# A Nanobody Against a CHAT Domain: Worked Problems

The target is the CHAT domain-containing protein from Hyellaceae.

Target sequence: MATSRVDLLNPNPHTAYFSTIILEDRTAVIVNFPGGKTKIVWHKNKGKAAVTQEINQFRRGLENFYTQFDLALGQNLYRWLIQPFAKDLQQEQITTLVFIQDGLLRSIPMAALHDGKQFLIQKYAIALPLV

Starting nanobody, each chain being numbered sequentially: EVQLQESGGGLVQAGGSLRLSCAASGRTSDIVKNGWFRQAPGKEREFVAEIFVSNDGTYYADSVKGRFTISRDNAKNTVYLQMNSLKPEDTAVYYCAADEDYDDDYDYWGQGTQVTVSS

Co-folded model of the target and the binder:
């Protein structure tokens, strides 16, 4: 068994770490894969106001559960938070997603995101570390 | 640069079908998603469908769900829009689009192909 500084950066070979940086005019989604690989995707039309509005719409949809839950709201979040990394997640054989969320996104149950076929929790184990 | 060329438009009766094609040429290896948009006279261009290269994930406008299907042929660098059960309100110029960044905008656009659905 070998322990090294590389092992401490991302010790689980099947875990990806997601984080976000939300700015006034754009948001970065940052993913750390096993072995220290990092990928960053910028969304130029997802500034703080736009993200806040989308989060509020999604939360209202969840609160109205007694009516029809609209999967489209969870698909819209999946489209920009997860979809850009789907190939990398498959290629790295990721089974666990850890979300290190900006305060705005902390109110979203990531398990309820939907790719059009299934919920995120149906494909991945999902963890929210206490930071 | 990426160049996009639509084909397959034309005149069709309501209830009929058309298949649009979008051939991509140039530096196509960085394309991450493809889309179709349409613009009817006097209206703003609207989203129709998109497909992501990484997992063939598809997204549709509510007005076309169940009737239209977007697909890709990776070997031919070609994107298709199969349009079934066409209605007069589907009449528009249809544009294919391609993107290299996963943002909500599309970087490259075709010149458009006319689809006319007669009642």
């Amino acid at each position: 068994m070998a322990t090294s500084r590389v092992d401490l950066l991302n010790p689980n070979p099947h875990t990806a770490y997601f984080s976000t940086i939300i700015l006034e005019d754009r948001t970065a989604v940052i993913v750390n894969f096993p072995g220290g690989k990092t990928k960053i995707v910028w969304h130029k039309n997802k500034g703080k106001a736009a993200v806040t509005q989308e989060i509020n719409q999604f939360r209202r949809g969840l609160e109205n559960f007694y009516t029809q839950f609209d999967l489209a709201l969870g698909q819209n979040l999946y489209r920009w938070l997860i979809q850009p990394f789907a190939k990398d997640l498959q290629q790295e054989q990721i089974t666990t997603l850890v979300f290190i969320q900006d305060g705005l996104l902390r109110s979203i149950p990531m398990a309820a995101l939907h790719d059009g076929k299934q919920f995120l929790i149906q494909k991945y184990a999902i963890a929210l570390p206490l930071v | 640069e990426v160049q996009l060329q639509e084909s397959g438009g034309g005149l069709v009766q309501a209830g009929g079908s058309l298949r649009l094609s979008c051939a991509a040429s140039g530096r196509t290896s960085d394309i991450v998603k493809n889309g179709w948009f349409r613009q009817a006279p006097g209206k703003e261009r609207e989203f129709v469908a998109e497909i992501f290269v990484s997992n063939d994930g598809t997204y549709y406008a509510d007005s076309v769900k169940g009737r239209f299907t977007i697909s890709r042929d990776n070997a031919k660098n070609t994107v298709y829009l199969q349009m079934n059960s066409l209605k007069p309100e589907d009449t528009a110029v249809y544009y294919c689009a391609a993107d290299e960044d996963y943002d909500d905008d599309y970087d490259y656009w075709g010149q458009g192909t006319q689809v006319t659905v007669s009642s």

Every structure and every binding outcome below comes from a computational model judging predicted interfaces; none has been measured.

## 1. Mutant p.Tyr102Lys

Problem: The first incumbent is the starting nanobody. In which direction does p.Tyr102Lys, a swap in CDR3, push binding?

Solution: Nowhere, by prediction; it stays put, and the incumbent is kept. The binder's Tyr102 rests against the target's Pro84. Lys102 gives that up for a light touch on Val41, while the binder's Asp104 gains contact with His43. That gain may offset the lost aromatic contact.

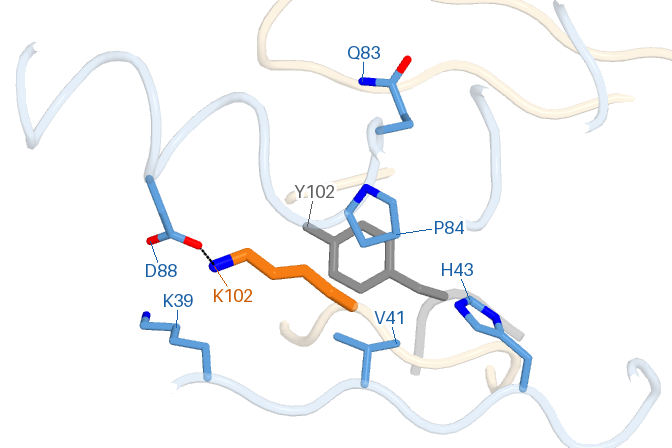
Close-up of p.Tyr102Lys, with the old side chain gray, the new one orange and target residues, including Val41, His43 and Pro84, blue. In every panel, a dashed line is a polar contact in that particular model; the text counts only contacts that most of the models share.

## 2. Mutant p.Gly57Asn

Problem: Would swapping the incumbent for the p.Gly57Asn variant, changed in CDR2, improve our predicted hit against the target?

Solution: Yes, a large predicted improvement, and this mutant becomes the incumbent. Gly57 only grazes the target's Gln83. Asn57 hydrogen-bonds to Gln83 and also lies against Asp115, while the backbone of the binder's Thr58 gains a hydrogen bond to Gln75. The likely reason is that glycine has no side chain to offer, whereas asparagine brings a polar one to polar neighbors.

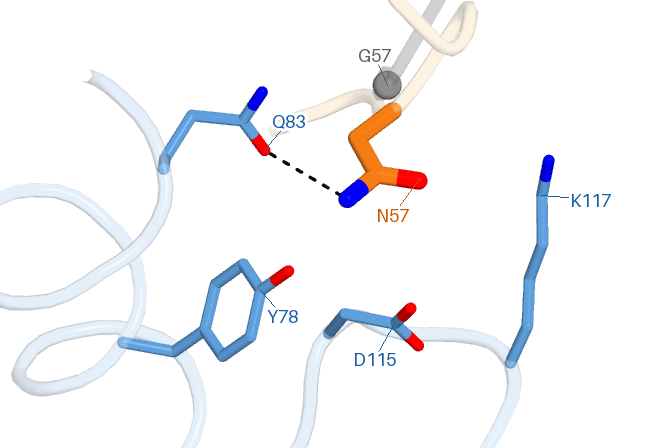
Close-up of p.Gly57Asn with the target's Tyr78, Gln83, Asp115 and Lys117.

## 3. Mutant p.Asp56Gly / p.Tyr102Ile

Problem: Would p.Asp56Gly / p.Tyr102Ile, one swap in CDR2 and one in CDR3, be considered an affinity-maturing change?

Solution: No, it is predicted to erode affinity badly, so the incumbent stays. Before the swaps, Asp56 lightly touches the target's Lys117 and Tyr102 sits against Pro84. Afterwards the model cannot place the binder with confidence, so there are no new contacts to read. The old ones don't explain so large a loss, and the pair doesn't show which swap is responsible.

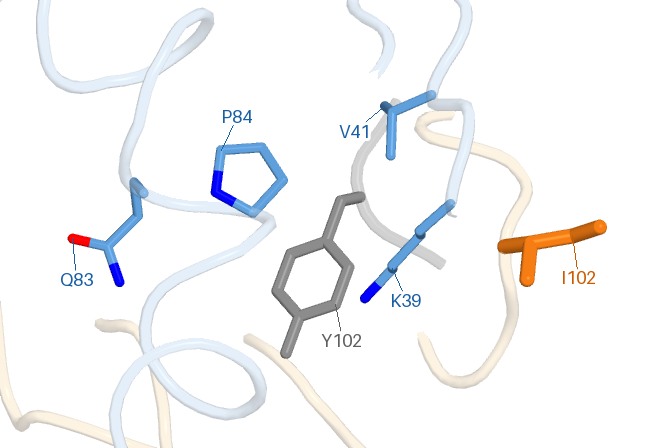
Close-up of p.Tyr102Ile, laid onto the earlier design's pose, with the target's Lys39, Val41, Gln83 and Pro84.

## 4. Mutant p.Asp103Ile

Problem: Would the p.Asp103Ile variant, altered in CDR3, bind the target weaker than the incumbent, or stronger?

Solution: Much weaker, most likely, according to the model; the incumbent stands. Asp103 makes only slight contact with the target's Trp42, and with Ile103 the predicted placement becomes unreliable. Isoleucine removes a negative charge, but the modelled contact is too small to account for the size of the fall.

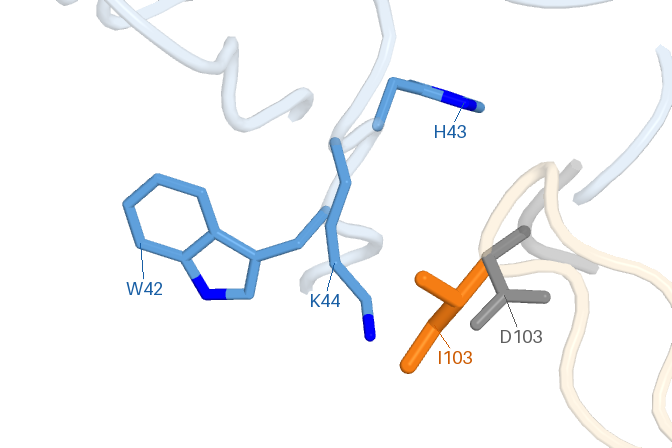
Close-up of p.Asp103Ile with the target's Trp42, His43 and Lys44.

## 5. Mutant p.Asn55Asp / p.Tyr102Ile

Problem: Is the p.Asn55Asp / p.Tyr102Ile variant, with swaps in CDR2 and CDR3, worth synthesizing if my goal is tighter predicted binding?

Solution: Yes, likely worth it: binding is predicted to improve, and the mutant becomes the incumbent. Asp55 keeps what Asn55 had, a hydrogen bond to the target's Gln83 and a backbone hydrogen bond to Lys117. Ile102 keeps Pro84 and adds Lys39 and Val41. Elsewhere, Asn57 gains a hydrogen bond to Lys117 and Tyr59 settles against Gln83, while Asp104 loses Asn45. Isoleucine's greasy side chain plausibly suits Val41 and Pro84, but the two swaps share the credit.

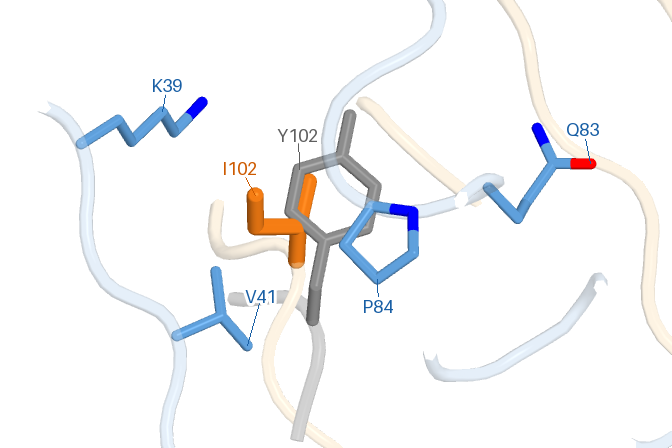
Close-up of p.Tyr102Ile with the target's Lys39, Val41, Gln83 and Pro84.

## 6. Mutant p.Ile102Val / p.Asp104Ser

Problem: In which direction does p.Ile102Val / p.Asp104Ser, a double swap in CDR3, push binding?

Solution: Downward, the model predicts, and the incumbent is retained. Ile102 reaches the target's Lys39, Val41 and Pro84; the shorter Val102 keeps only Pro84. Asp104 hydrogen-bonds to His43, and Ser104 holds nothing steadily. The binder's Phe52 also loses Arg79, although Phe47 gains it. Shorter side chains at both positions may leave contacts unmade, but the swaps can't be separated.

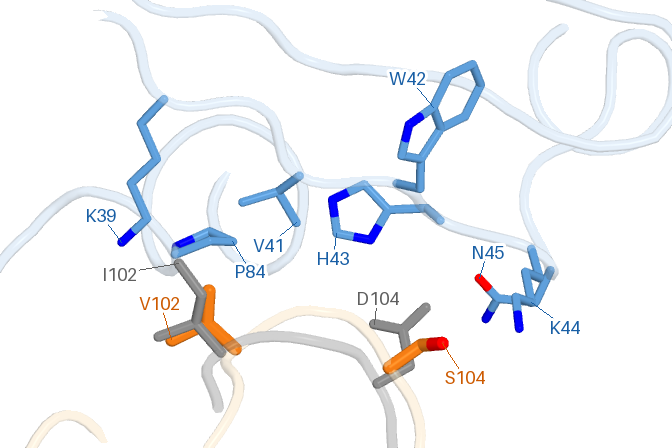
Close-up of p.Ile102Val / p.Asp104Ser with target residues including Lys39, Val41, His43 and Pro84.

## 7. Mutant p.Asp55Leu

Problem: Would swapping the incumbent for the p.Asp55Leu variant, changed in CDR2, improve our predicted hit?

Solution: No, a severe predicted setback; the incumbent stays. Asp55 hydrogen-bonds to the target's Gln83, and its backbone does so to Lys117. Leu55 loses both and lies against Ala86 instead. Asn57 also loses Asp115 and Lys117. Leucine's side chain cannot hydrogen-bond, which probably makes it a poor partner for Gln83.

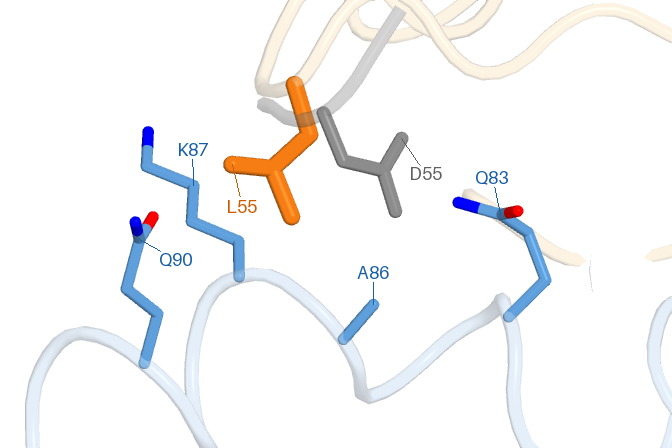
Close-up of p.Asp55Leu with the target's Gln83, Ala86, Lys87 and Gln90.

## 8. Mutant p.Ser54Val / p.Ile102Tyr

Problem: Would p.Ser54Val / p.Ile102Tyr, spanning CDR2 and CDR3, be considered an affinity-maturing change?

Solution: No, predicted affinity stays flat, and the incumbent is kept. Ser54 rests on the target's Lys87; Val54 covers Ala86 too. Tyr102 keeps Pro84 and gains Lys87 but gives up Lys39 and Val41. Asn57 adds a hydrogen bond to Asp115. Gains and losses seem to balance, though one swap could be masking the other.

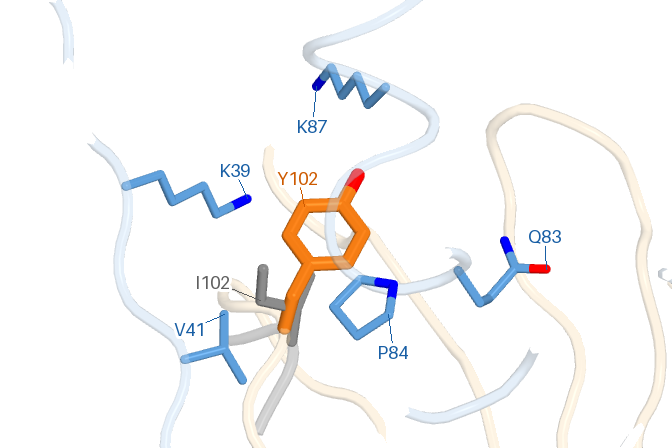
Close-up of p.Ile102Tyr with the target's Lys39, Val41, Gln83, Pro84 and Lys87.

## 9. Mutant p.Asp55Asn / p.Asn57Arg

Problem: Would the p.Asp55Asn / p.Asn57Arg variant, with two CDR2 swaps, bind weaker than the incumbent, or stronger?

Solution: Far weaker, most likely, by the model's estimate; the incumbent remains. Asp55 and Asn57 both hydrogen-bond to the target's Gln83, and both also engage Lys117, Asp55 through its backbone. With the swaps, no trustworthy placement emerges. Arginine brings positive charge close to Lys117, a possible source of repulsion, but this pair alone cannot assign the blame.

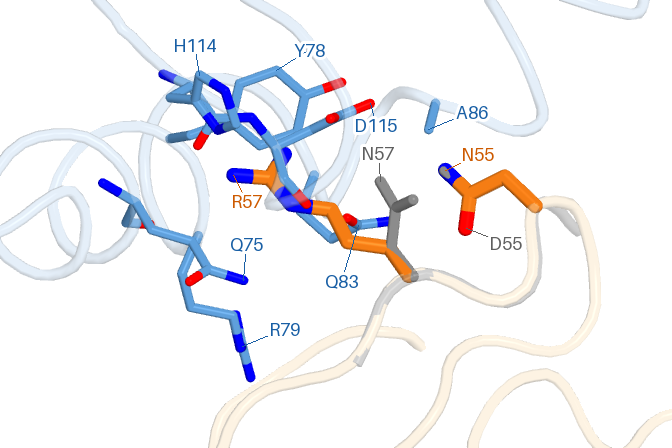
Close-up of p.Asn57Arg / p.Asp55Asn, laid onto the earlier design's pose, with target residues including Gln83, Ala86 and Asp115.

## 10. Mutant p.Tyr59Leu

Problem: Is the p.Tyr59Leu variant, changed in CDR2, worth synthesizing if my goal is tighter predicted binding?

Solution: No, it probably binds much worse, so the incumbent holds. Tyr59 lies against the target's Gln75, Arg79 and Gln83 and hydrogen-bonds to Gln83. Leu59 leaves the model without a dependable pose. Leucine has neither the aromatic ring nor the hydroxyl, so it likely cannot replace these contacts.

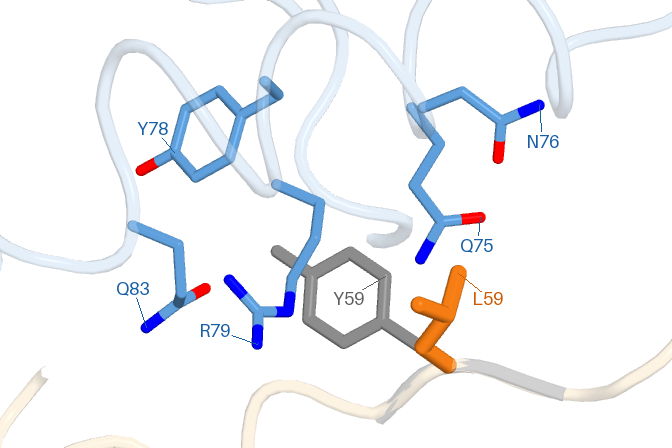
Close-up of p.Tyr59Leu, laid onto the earlier design's pose, with target residues including Gln75, Arg79 and Gln83.

## 11. Mutant p.Asp104Pro

Problem: In which direction does p.Asp104Pro, a CDR3 swap, push binding?

Solution: Downward, and steeply, in the prediction; the incumbent is unchanged. Asp104 hydrogen-bonds to the target's His43. With Pro104 the binder's placement is no longer credible. Proline's side chain has no charge and cannot hydrogen-bond, so the link to His43 is probably lost.

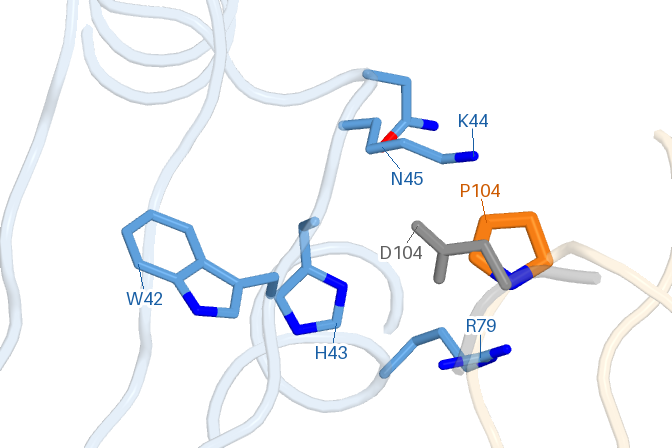
Close-up of p.Asp104Pro, laid onto the earlier design's pose, with target residues including Trp42, His43 and Lys44.

## 12. Mutant p.Ser54Gly / p.Asp103Gly

Problem: Would swapping the incumbent for the p.Ser54Gly / p.Asp103Gly variant, altered in CDR2 and CDR3, improve our predicted hit?

Solution: No, a predicted setback, and the incumbent stays. Ser54 loses its contact with the target's Lys87 when it becomes glycine. Asp103 only brushes Arg79, and Gly103 brushes Arg79 and Val41. Asn57 also loses Asp115. Removing two side chains plausibly thins the interface, but neither swap is isolated.

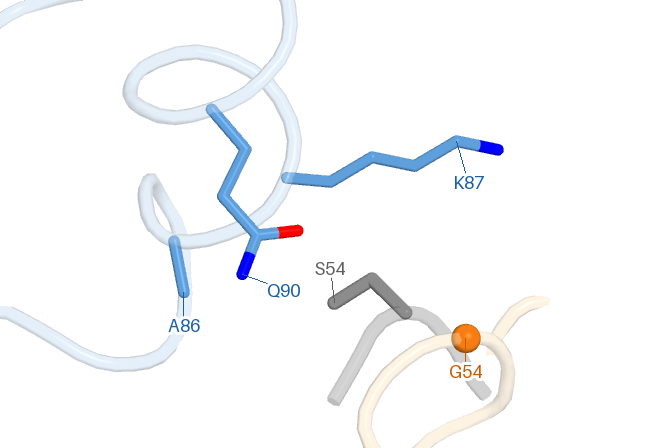
Close-up of p.Ser54Gly with the target's Ala86, Lys87 and Gln90.

## 13. Mutant p.Asp56Gly

Problem: Would p.Asp56Gly, alone in CDR2, be considered an affinity-maturing change?

Solution: Yes, it is predicted to mature affinity, and the mutant becomes the incumbent. Asp56 and Gly56 both touch the target's Lys117 only lightly, so the contacts don't explain the gain. Context matters, though. Mutant 3 held this same glycine and Ile102 and fared badly; it differs from this design only in having Asn55 rather than Asp55.

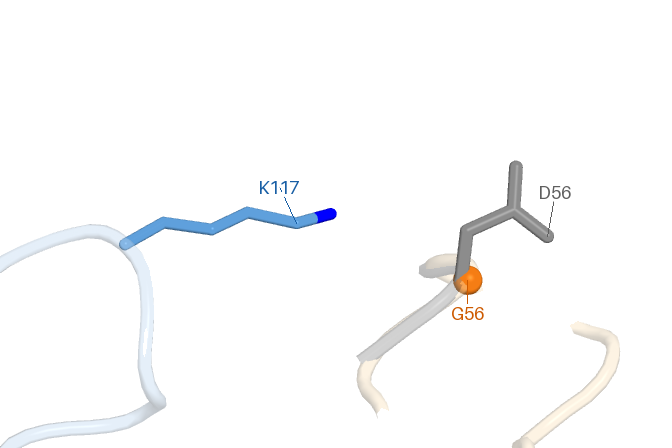
Close-up of p.Asp56Gly with the target's Lys117.

## 14. Mutant p.Asp55Leu / p.Asn57Leu

Problem: Would the p.Asp55Leu / p.Asn57Leu variant, a CDR2 double swap, bind weaker than the incumbent, or stronger?

Solution: Much weaker, most likely, as modelled; the incumbent stays. Asp55 and Asn57 share hydrogen bonding to the target's Gln83 and Lys117, and Asn57 also lies against Asp115. Two leucines leave no reliable pose. They cannot restore side-chain hydrogen bonds, a likely handicap. Asp55Leu already fared badly alone, so the contribution of Asn57Leu remains unclear.

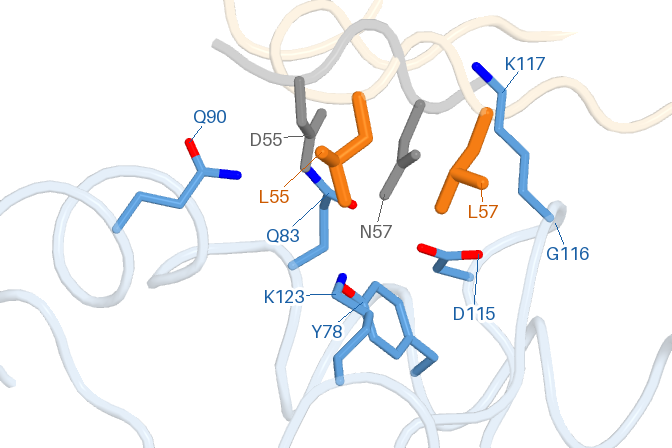
Close-up of p.Asn57Leu / p.Asp55Leu with target residues including Gln83, Asp115 and Lys117.

## 15. Mutant p.Asn57Arg

Problem: Is the p.Asn57Arg variant, a single CDR2 swap, worth synthesizing if my goal is tighter predicted binding?

Solution: No, it probably binds far worse, and the incumbent is kept. Asn57 hydrogen-bonds to the target's Gln83 and Lys117 and touches Asp115. Arg57 yields no confident placement. Its larger, positively charged side chain may clash with Lys117's like charge, and nearby Asp115 evidently doesn't compensate in the model.

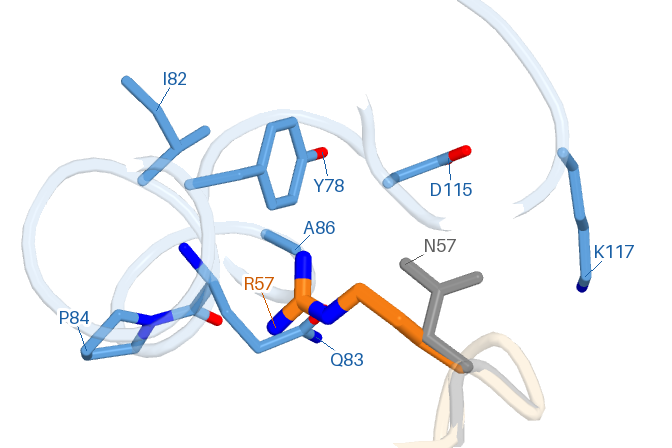
Close-up of p.Asn57Arg, laid onto the earlier design's pose, with target residues including Gln83, Asp115 and Lys117.

## 16. Mutant p.Glu50Asp / p.Tyr59His

Problem: In which direction does p.Glu50Asp / p.Tyr59His, a CDR2 double swap, push binding?

Solution: Sharply downward, by prediction; the incumbent survives. Glu50 forms a salt bridge with the target's Arg79, while Tyr59 touches Gln75, Arg79 and Gln83 and hydrogen-bonds to Gln83. The mutant has no dependable pose. Aspartate keeps the charge but is shorter, and histidine is smaller than tyrosine, so both may fall short; their shares are unknown.

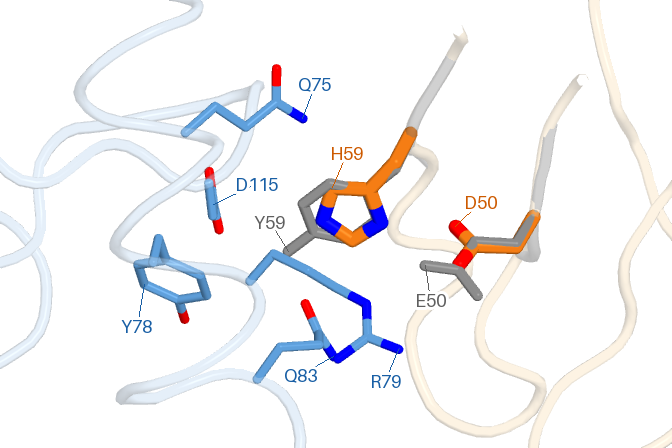
Close-up of p.Tyr59His / p.Glu50Asp, laid onto the earlier design's pose, with target residues including Gln75, Arg79 and Gln83.

## 17. Mutant p.Lys33Leu

Problem: Would swapping the incumbent for the p.Lys33Leu variant, changed in CDR1, improve our predicted hit?

Solution: No, a predicted setback, so the incumbent stays. Lys33 sits near the target's Arg79, like charge beside like, and Leu33 touches Arg79 only faintly. Removing the apparent repulsion doesn't help overall. Asp105 gains a salt bridge with Lys44, but Asn57 loses its hydrogen bond to Lys117 and Ile102 loses Val41, and those losses may outweigh the gain.

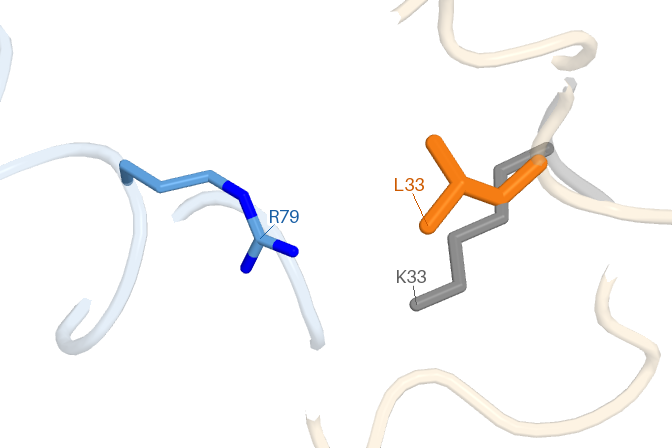
Close-up of p.Lys33Leu with the target's Arg79.

## 18. Mutant p.Asn57Gly / p.Ile102Tyr

Problem: Would p.Asn57Gly / p.Ile102Tyr, joining CDR2 and CDR3 swaps, be considered an affinity-maturing change?

Solution: No, it is predicted to erode affinity heavily, and the incumbent stays. Gly57 keeps just a faint touch on the target's Gln83, losing Asn57's hydrogen bonds there and to Lys117. Tyr102 keeps Pro84 but not Val41. The whole pose shifts: Asp55's backbone bond to Lys117 and Asp104's bond to His43 vanish, while Asp104 meets Asn45. Losing asparagine's polar side chain is a plausible cause, though the pair isn't separated.

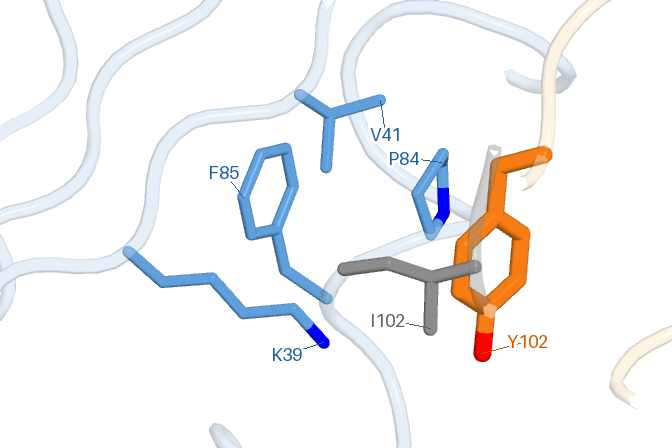
Close-up of p.Ile102Tyr with the target's Lys39, Val41, Pro84 and Phe85.

## The final design

The best design overall is mutant 13, which carries p.Asn55Asp / p.Asp56Gly / p.Gly57Asn / p.Tyr102Ile and is predicted to bind far better than the start: EVQLQESGGGLVQAGGSLRLSCAASGRTSDIVKNGWFRQAPGKEREFVAEIFVSDGNTYYADSVKGRFTISRDNAKNTVYLQMNSLKPEDTAVYYCAADEDIDDDYDYWGQGTQVTVSS

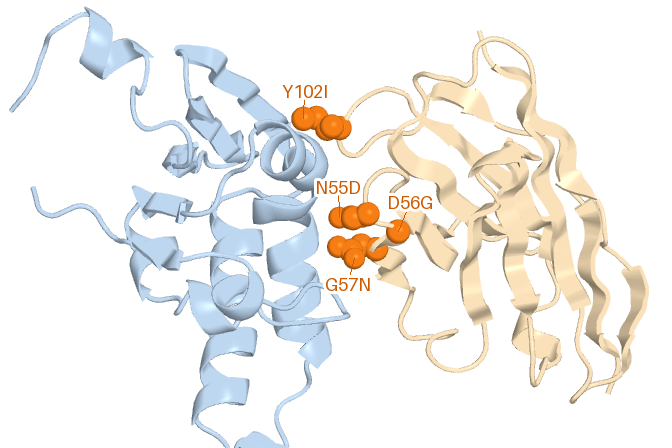
The whole final complex, target pale blue and binder pale orange, with the side chains that differ from the start as orange spheres.

## What this target wants from a binder

The predictions favor a polar CDR2 centered on the target's Gln83, Arg79 and Lys117. Position 57 wants asparagine: gaining it helped greatly, and arginine failed alone. Position 55 wants a hydrogen-bonding side chain. Leucine failed there, and aspartate looks safer than asparagine once Gly56 and Ile102 are present. Position 59 wants tyrosine, since leucine lost heavily. Glu50 is worth keeping for its salt bridge with Arg79, though it was tested only alongside a change at Tyr59.

In CDR3, Asp104 appears to matter for His43: proline failed alone, and serine did worse in a pair. Asp103 is best left alone, since isoleucine failed there for reasons the contacts don't show. Position 102 is more forgiving. Isoleucine sits in the best design, yet tyrosine held level in one pairing, and lysine matched tyrosine in the starting design.

Lys33 is better kept than changed to leucine, despite its like-charged neighbor. Gly56 helps in the final setting, but not in every one. Above all, the predictions favor avoiding greasy swaps at positions 55 and 59 and added positive charge at 57.